The target is a LuxR-family transcriptional regulator from Xanthomonadaceae.

Target sequence: MPPLRIALVDDHPIVRSGFRQLLEMEPGWTVTAEIGSARELGAWMLGGACDVMVMDLTLPDGDGLVLIRHVLAQRPGLAVVVLSMHDGMLFVQDALSAGARGYVTKRAAPDELVDAIRAVSAGEVYLGTDVRTQGNDGEQGGQEHLLPELTLREAQVFLLLARGHSVARVAATIGISNKTAYAHRANIYQKLQLRSDFQLHELALKRGLVS

Starting nanobody, numbered sequentially rather than by an antibody scheme: QVQLQESGGGLVQAGGSLRLSCAASGRTFSIDIMGWYRQAPGKEREFVATIDRDGSKLYADSVKGRFTISRDNAKNTVYLQMNSLKPEDTAVYYCAAMVYEGDSEDYDWEGQLYYWGQGTQVTVSS

The two are predicted to dock like this:
């Protein structure tokens, strides 16, 4: 297994310390940074290195979803796993639309964070089990925020396309080849019976997935 | 409008100690975070440590337990105490200051300005 450098971004030192211990039990994994605020993250980004970033959405000085977009603008394709107290599908959709590859609740993280990091390092999208079951119960607007016809990666690609990103920008944001991104778009079109990006955007508006 | 001057670099034997200083001048009241970064020949700039105006500190994993950052707000100076130095610590060390001009309620990365010192050489011989 190749070595893996992990940055932890969370404002709770005890929680961060516990996750550091958990993650460093894995052979070849190292927590190279423990970051407690958006301002500290900005300074660290000037020269810090990691392969995976585990980010709490709740920081004392910033909105974690906004931060994910900023991080990925500077480091396209970085694997970001969100840790959150929230299990609602609106939060999951927002994280995926920002380009995160994983979403795990803090409650599930002791059991699932290692698997999430392994999956996102391999280029997959990971959703925690309690988030997946929430997405099936038809919350206010929640059912229309994920497309049950699509794989998780295809749903992420759909959401980015619906926001007006080109296929090349989608590929760069989530760290896949242009060829793979075009294949995902083709599969999305087939599964949803779409013929154009315009129809994709219309569907997203109709289902409340974009504004 | 912020100038930074590093000092305290030099040649030291492995296992030794050095203390770097960085004095800020100009519009220092606006400085939010000060920190240290380093660059070895042929390598990218590497984060070392930061300290904000409230004293909150962040360290690169490679230096934790060996390096200590501190700040003297009265002198507008940041320090890096480097103990148990290794040859891998050999680099030009740069001081940086981050000035944040955005709304304090939510952090706005577009409001950030970065000022850099000219660097001080640290050489650790084996």
């Amino acid at each position: 297994m190749p070595p893996l450098r992990i940055a932890l971004v969370d404002d709770h030192p005890i929680v961060r310390s516990g996750f550091r211990q958990l993650l460093e039990m894995e052979p070849g994994w190292t927590v190279t940074a423990e970051i407690g605020s958006a301002r500290e993250l900005g300074a660290w980004m000037l020269g810090g290195a990691c392969d995976v970033m585990v980010m709490d959405l709740t920081l004392p000085d910033g909105d974690g979803l906004v931060l994910i977009r900023h991080v990925l603008a500077q480091r396209p394709g970085l694997a970001v796993v969100v840790l959150s107290m929230h299990d609602g599908m609106l939060f999951v959709q927002d994280a995926l639309s920002a380009g995160a590859r994983g979403y795990v609740t803090k409650r599930a993280a002791p059991d699932e964070l290692v698997d999430a990091i392994r999956a996102v390092s391999a280029g997959e999208v990971y959703l925690g089990t309690d988030v997946r079951t929430q997405g099936n119960d038809g919350e206010q607007g929640g059912q229309e925020h994920l497309l049950p016809e699509l794989t998780l990666r295809e749903a992420q690609v759909f959401l980015l396309l619906a926001r007006g990103h080109s296929v090349a920008r989608v590929a760069a944001t989530i760290g896949i080849s242009n060829k793979t991104a075009y294949a995902h778009r083709a599969n999305i079109y087939q599964k949803l019976q779409l013929r154009s990006d315009f129809q994709l955007h219309e569907l997203a508006l109709k289902r409340g997935l974009v504004s | 409008q912020v100038q930074l001057q590093e000092s305290g670099g030099g040649l030291v034997q492995a296992g030794g100690s050095l203390r770097l200083s960085c004095a800020a001048s100009g519009r220092t009241f606006s400085i939010d975070i000060m920190g240290w970064y380093r660059q070895a020949p042929g390598k990218e700039r590497e984060f070392v440590a930061t300290i904000d105006r409230d004293g909150s500190k962040l360290y690169a994993d490679s230096v934790k337990g060996r390096f200590t950052i501190s700040r003297d707000n009265a002198k507008n100076t940041v320090y890096l105490q480097m103990n148990s130095l290794k040859p891998e610590d050999t680099a030009v060390y740069y001081c940086a200051a981050m000035v944040y001009e955005g709304d304090s309620e939510d952090y706005d990365w577009e409001g950030q300005l970065y000022y850099w010192g000219q660097g001080t050489q640290v050489t650790v011989s084996s």

Every structure and binding outcome here is a prediction, and none has been measured.

The first round makes the replacement Y107→L in the binder's CDR3, where the tyrosine only grazes target D61. Predicted affinity drops sharply. The variant cannot be placed reliably on the target, and so light a contact does not explain the loss. The ring may help shape the loop.

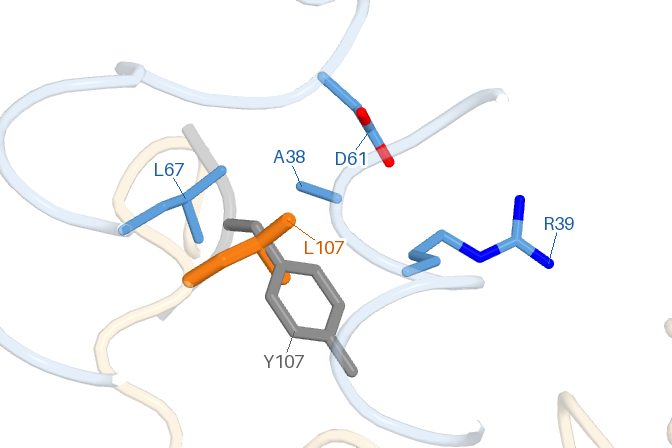
Y107→L near target A38, R39, D61 and L67, with the old side chain gray, the new one orange and target residues blue. Each close-up shows one of several predicted models, with close polar atoms joined by dashes; the discussion ignores those that don't recur across predictions.

Round two tries S56→Y in CDR2, where the serine hydrogen-bonds to target E40. When modelled, this badly hurts binding relative to the incumbent, the best design so far, which is still the start. No dependable complex emerges. Tyrosine also has a hydroxyl, but its bulky ring may not fit where serine does.

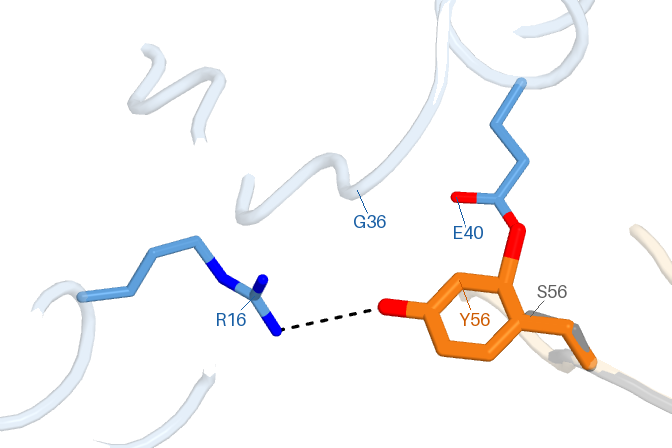
S56→Y with target R16, G36 and E40.

Next comes D52→Y in CDR2. The aspartate forms a salt bridge with target R39 while lying near the like charge of target E40. The variant is predicted to perform far worse than the incumbent, and its placement is uncertain. Losing the bridge and adding bulk probably outweigh any relief from repulsion.

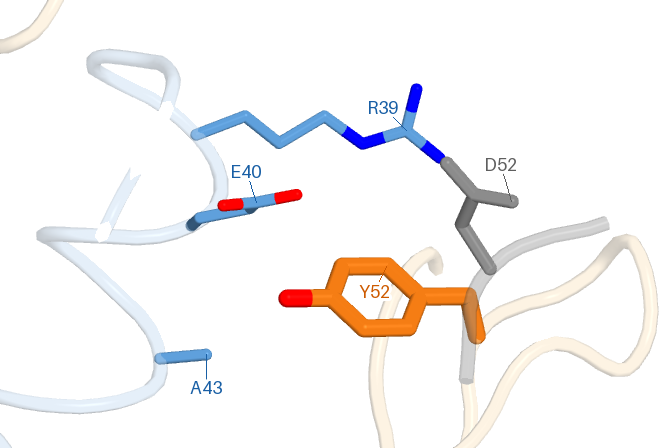
D52→Y with target R39, E40 and A43.

Round four makes D32→Q in CDR1, where the aspartate rests against target R39 and forms another salt bridge with it. The effect is a much lower computed affinity. No binding geometry can be trusted, but glutamine is polar and neutral, which suggests that the negative charge matters.

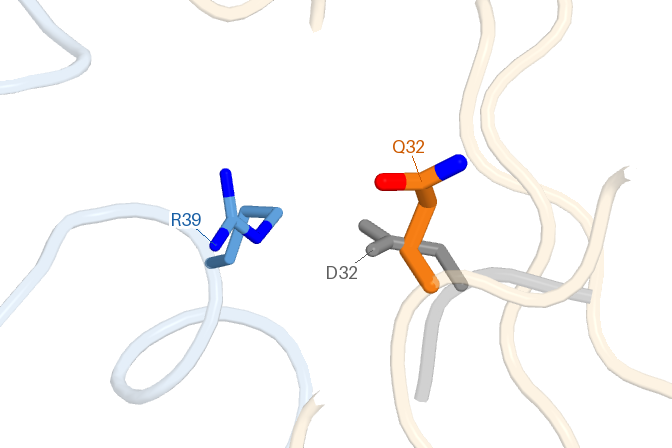
D32→Q beside target R39.

In round five, L58→Y changes a CDR2 leucine lying against target I35, E40 and W44. Taken on its own, it appears to strongly disfavor predicted binding. The model settles on no clear arrangement, perhaps because a long, rigid ring cannot use the space that leucine occupies.

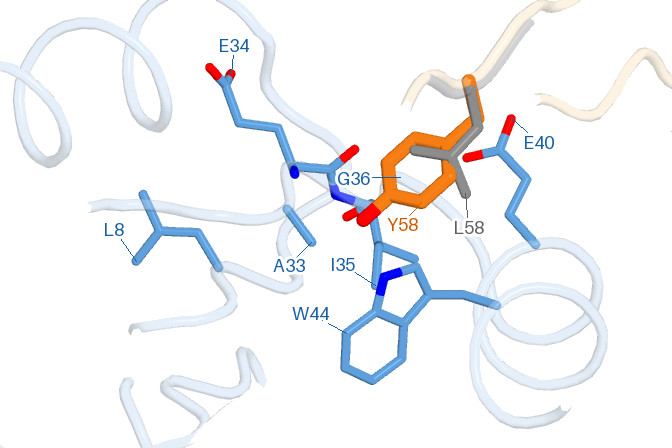
L58→Y laid onto the incumbent's pose, with target residues including I35, E40 and W44.

Round six returns to the CDR3 tyrosine that brushes target D61, with Y107→Q. The replacement severely compromises predicted affinity and leaves no reliable complex to inspect. Neither hydrophobic leucine nor polar glutamine stands in for tyrosine, so its size or aromatic shape may be what counts.

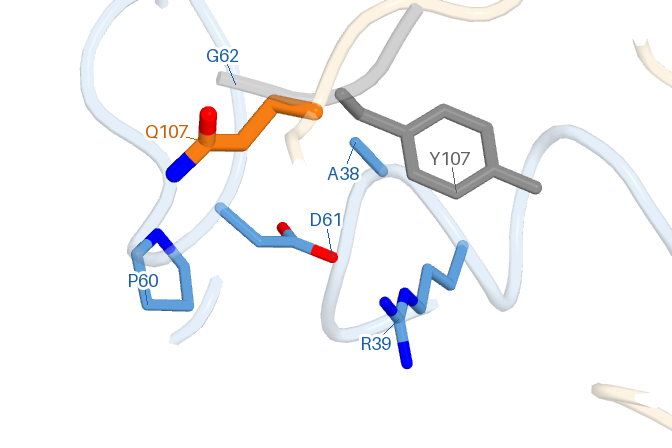
Y107→Q with target A38, R39, P60, D61 and G62.

Round seven tests W109→S in CDR3, where the tryptophan lies against G42, L67 and H70 on the target's helices. Expected affinity goes far down, with no convincing placement for the binder. Serine is probably too small and polar to cover this largely nonpolar patch.

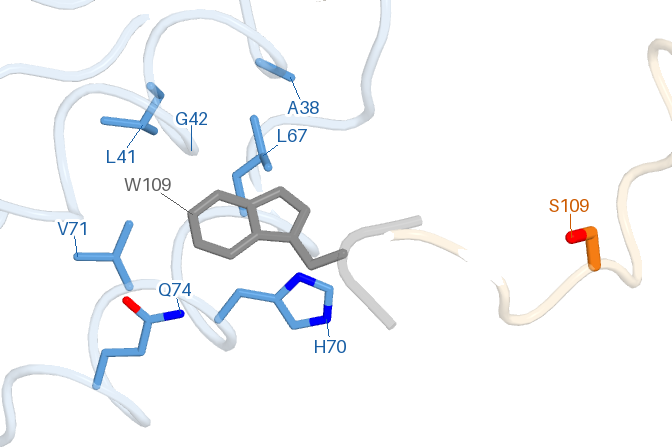
W109→S laid onto the incumbent's pose, with target residues including G42, L67 and H70.

Round eight, W109→N, replaces the same tryptophan over target G42, L67 and H70. Evaluated computationally, it greatly hurts binding, and the start remains the incumbent. The complex is again unresolved. Asparagine is larger than serine but still polar, consistent with a preference for hydrophobic surface here.

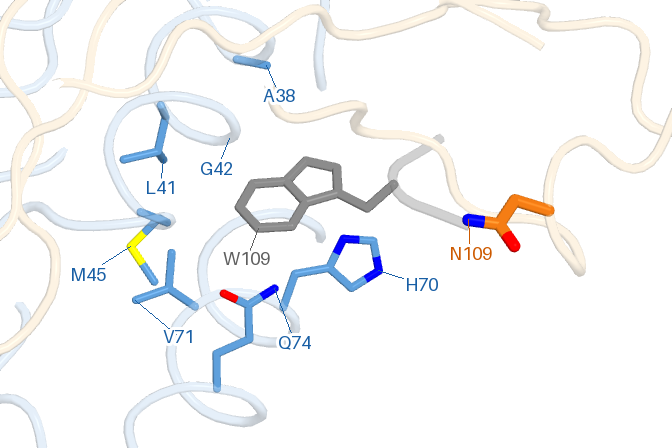
W109→N laid onto the incumbent's pose, with target residues including G42, M45 and H70.

Round nine makes M98→I in CDR3, where the methionine has only a glancing contact with target R39. Against the target, this variant is predicted to perform far better than the incumbent, and it takes over that role.

The isoleucine packs against target A43 and L46, and elsewhere binder D106 gains contact with target G62. Isoleucine branches close to the backbone and is less flexible than methionine, so it likely offers a compact, ready-made hydrophobic surface to this face of the helix. It may also help position the rest of CDR3.

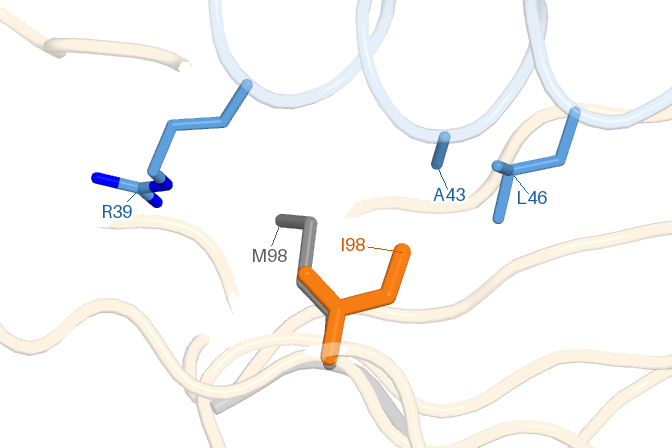
M98→I with target R39, A43 and L46.

With I98 carried forward, round ten tries W109→L. In this incumbent the tryptophan touches target L41, G42, M45, L67, H70 and Q74. The replacement raises computed affinity, and the design carrying both I98 and L109 becomes the incumbent.

Leucine sits against target G42 and H70 and makes a backbone hydrogen bond to H70. Binder D108 and E110 now also meet that histidine, and binder D52 packs against target R39. Meanwhile, binder S56 loses its hydrogen bond to target E40, and binder L58 leaves target I35. A plausible reading is that leucine keeps the position hydrophobic while letting the loop settle around the histidine. A side chain can touch less of the target and still serve the whole interface better.

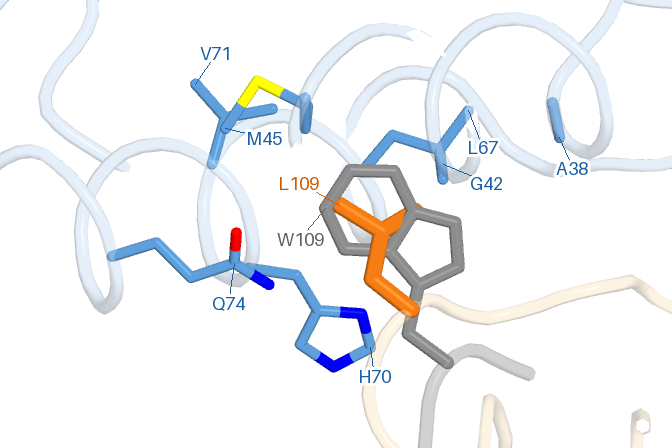
W109→L with target residues including G42, L67 and H70.

Round eleven makes Q112→W in CDR3. The glutamine lies against target G42 and hydrogen-bonds to its backbone. By itself, the replacement appears to disfavor modelled binding, and it is not kept.

The tryptophan rests on target R39 instead. Binder D106 gains contact with target D61, and binder L109 with target L41 and L67. However, target R39 loses its salt bridge with binder D32 and its packing with binder D52, and binder Y107 leaves target A38. The large ring probably disturbs the arrangement around the arginine, besides giving up a hydrogen bond.

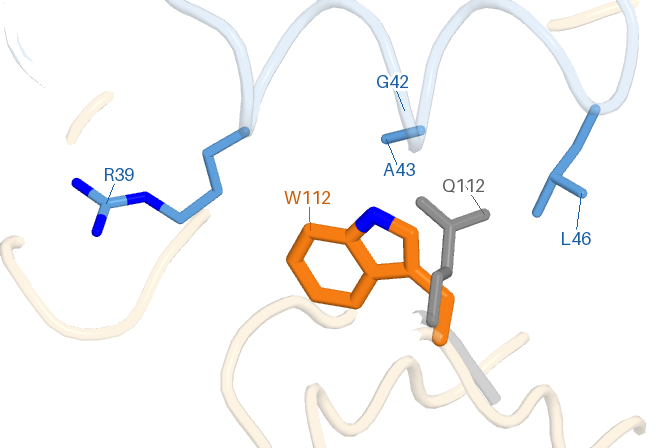
Q112→W with target R39, G42, A43 and L46.

Round twelve tries K57→T in CDR2, where the lysine scarcely reaches target E40. The replacement leaves predicted affinity about the same, so the incumbent stays. Threonine makes equally slight contact, suggesting that the lysine's charge contributes little despite the acidic neighbor.

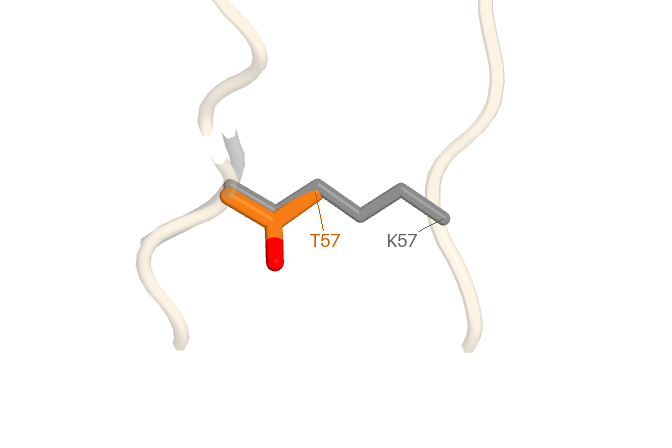
K57→T, with no target residue close enough to be drawn.

In round thirteen, L109→Q changes the leucine that touches target G42 and H70 and makes a backbone hydrogen bond to the latter. Predicted affinity goes down, and leucine is retained.

Glutamine both packs against and hydrogen-bonds to target H70. Binder S56 regains its bond to target E40, while binder L58 and Y107 pick up target W44 and L67, respectively. Yet the packing that arrived with leucine disappears: binder D108 and E110 against target H70, and binder D52 against target R39. As with serine and asparagine, a polar side chain seems less able to seat this loop.

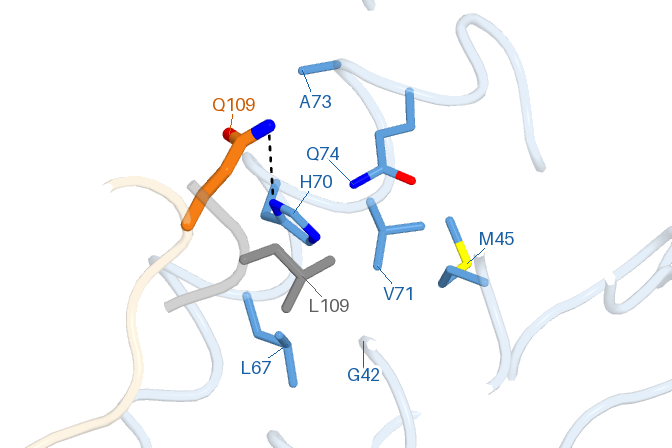
L109→Q with target residues including G42, L67 and H70.

Round fourteen tests E110→S, at a CDR3 glutamate resting against target H70. In the model it neither helps nor hurts binding appreciably, and it is not adopted.

Serine hardly meets the histidine. Hydrogen bonds appear from binder S56 to target E40 and from binder D108 to target H70, and binder L109 reaches target L67. In exchange, binder L109 and Q112 lose their hydrogen bonds to the target, and binder D106 leaves target G62. These shifts may roughly cancel.

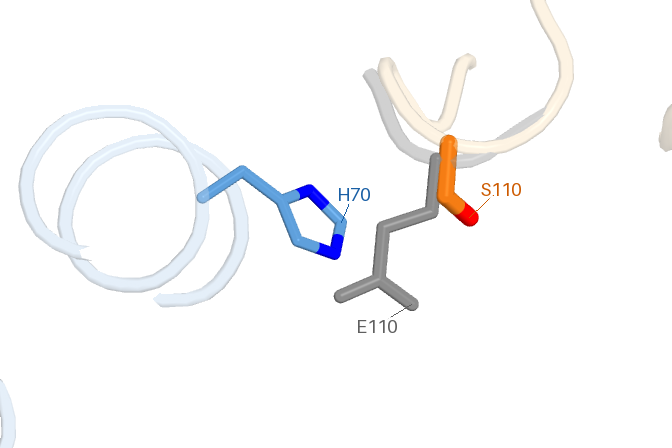
E110→S beside target H70.

Round fifteen makes I33→M in CDR1, where the isoleucine contacts target R39 and A43. The variant is expected to perform on par with the incumbent, which stays.

Methionine keeps both contacts and adds target E40. Binder F47, L58 and D61 gain packing with target A43, I35 and T32, respectively, while binder L109 and Q112 lose their hydrogen bonds. Either hydrophobic side chain seems to serve, so isoleucine's advantage over methionine at position 98 is probably specific to that site.

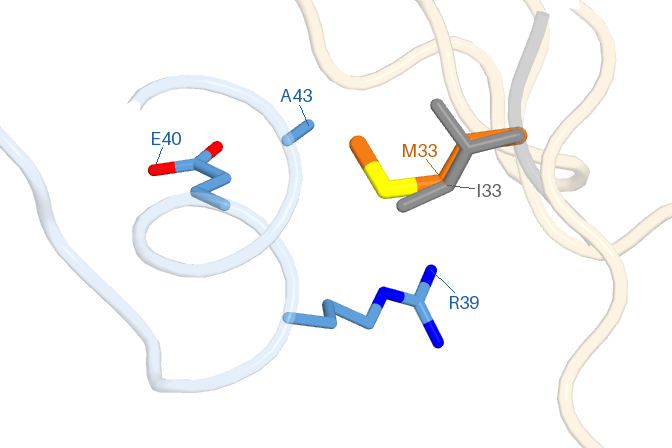
I33→M with target R39, E40 and A43.

Round sixteen tries D32→E, at the CDR1 aspartate salt-bridged to target R39. This leaves computed affinity essentially unchanged, and the aspartate stays.

Glutamate only skims the arginine. Binder L109 gains target V71, and binder Q112 loses its hydrogen bond to the backbone of target G42. Set beside D32→Q, this suggests that nearby negative charge matters more than an exact salt bridge, although the two replacements are made on different incumbents.

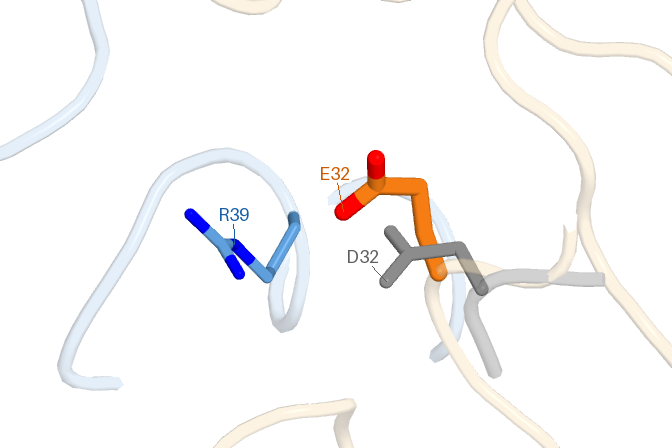
D32→E beside target R39.

In round seventeen, D106→Y changes a CDR3 aspartate that touches G62 in a target loop. On its own it appears neutral for predicted binding and is not carried forward. Tyrosine covers target D61 as well as G62, and the binder's own D61 gains contact with target T32. The added contact brings no clear benefit, perhaps because this position lies at a tolerant edge of the interface.

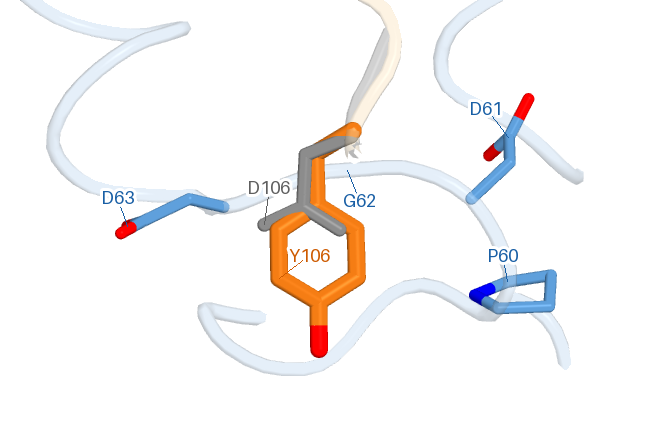
D106→Y with target P60, D61, G62 and D63.

Round eighteen makes D108→T in CDR3, where the aspartate leans on target H70. The replacement roughly preserves predicted affinity, and the incumbent stands. Threonine keeps the contact, while binder L109 gains target V71 and binder Q112 loses its hydrogen bond to target G42. A negative charge seems unnecessary here.

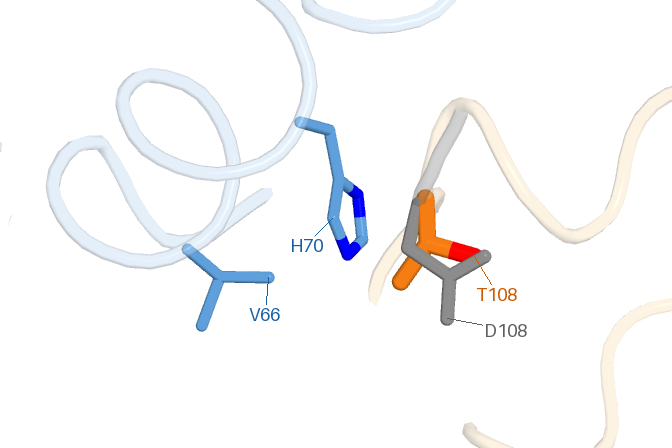
D108→T with target V66 and H70.

The best design overall carries M98→I and W109→L. It is predicted to bind far better than the start, and its interface is modelled with confidence.

Final sequence: QVQLQESGGGLVQAGGSLRLSCAASGRTFSIDIMGWYRQAPGKEREFVATIDRDGSKLYADSVKGRFTISRDNAKNTVYLQMNSLKPEDTAVYYCAAIVYEGDSEDYDLEGQLYYWGQGTQVTVSS

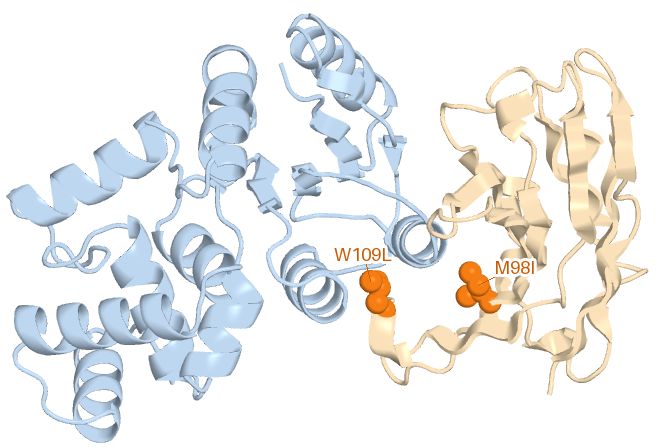
The whole final complex, with the target pale blue, the binder pale orange and the side chains that differ from the start as orange spheres.

Against this target, the predictions favor compact hydrophobic side chains on the helices: isoleucine at binder position 98 against target A43 and L46, and leucine at 109 against target G42 and H70. Framework residues surround this contact, though no round tests them. Binder Y37 and W116 join CDR3's Y114 around target L46, binder F47 lies on target W44 and G47, and binder D61 pairs with target R20.

Near target R39, the predictions favor acidic residues at binder positions 32 and 52. They also favor keeping binder Y107, which in the final complex lies against target A38, R39 and D61, along with a small serine at 56, leucine at 58, and glutamine at 112 beside target G42. Binder positions 33, 57, 106, 108 and 110 each tolerate the one alternative tried.

The changes to avoid, as modelled, are polar side chains at binder position 109, loss of the charge at 32 or the ring at 107, and bulky aromatics at 52, 56, 58 or 112. Extra contacts alone do not ensure better predicted binding, so each replacement is best judged together with what it shifts elsewhere.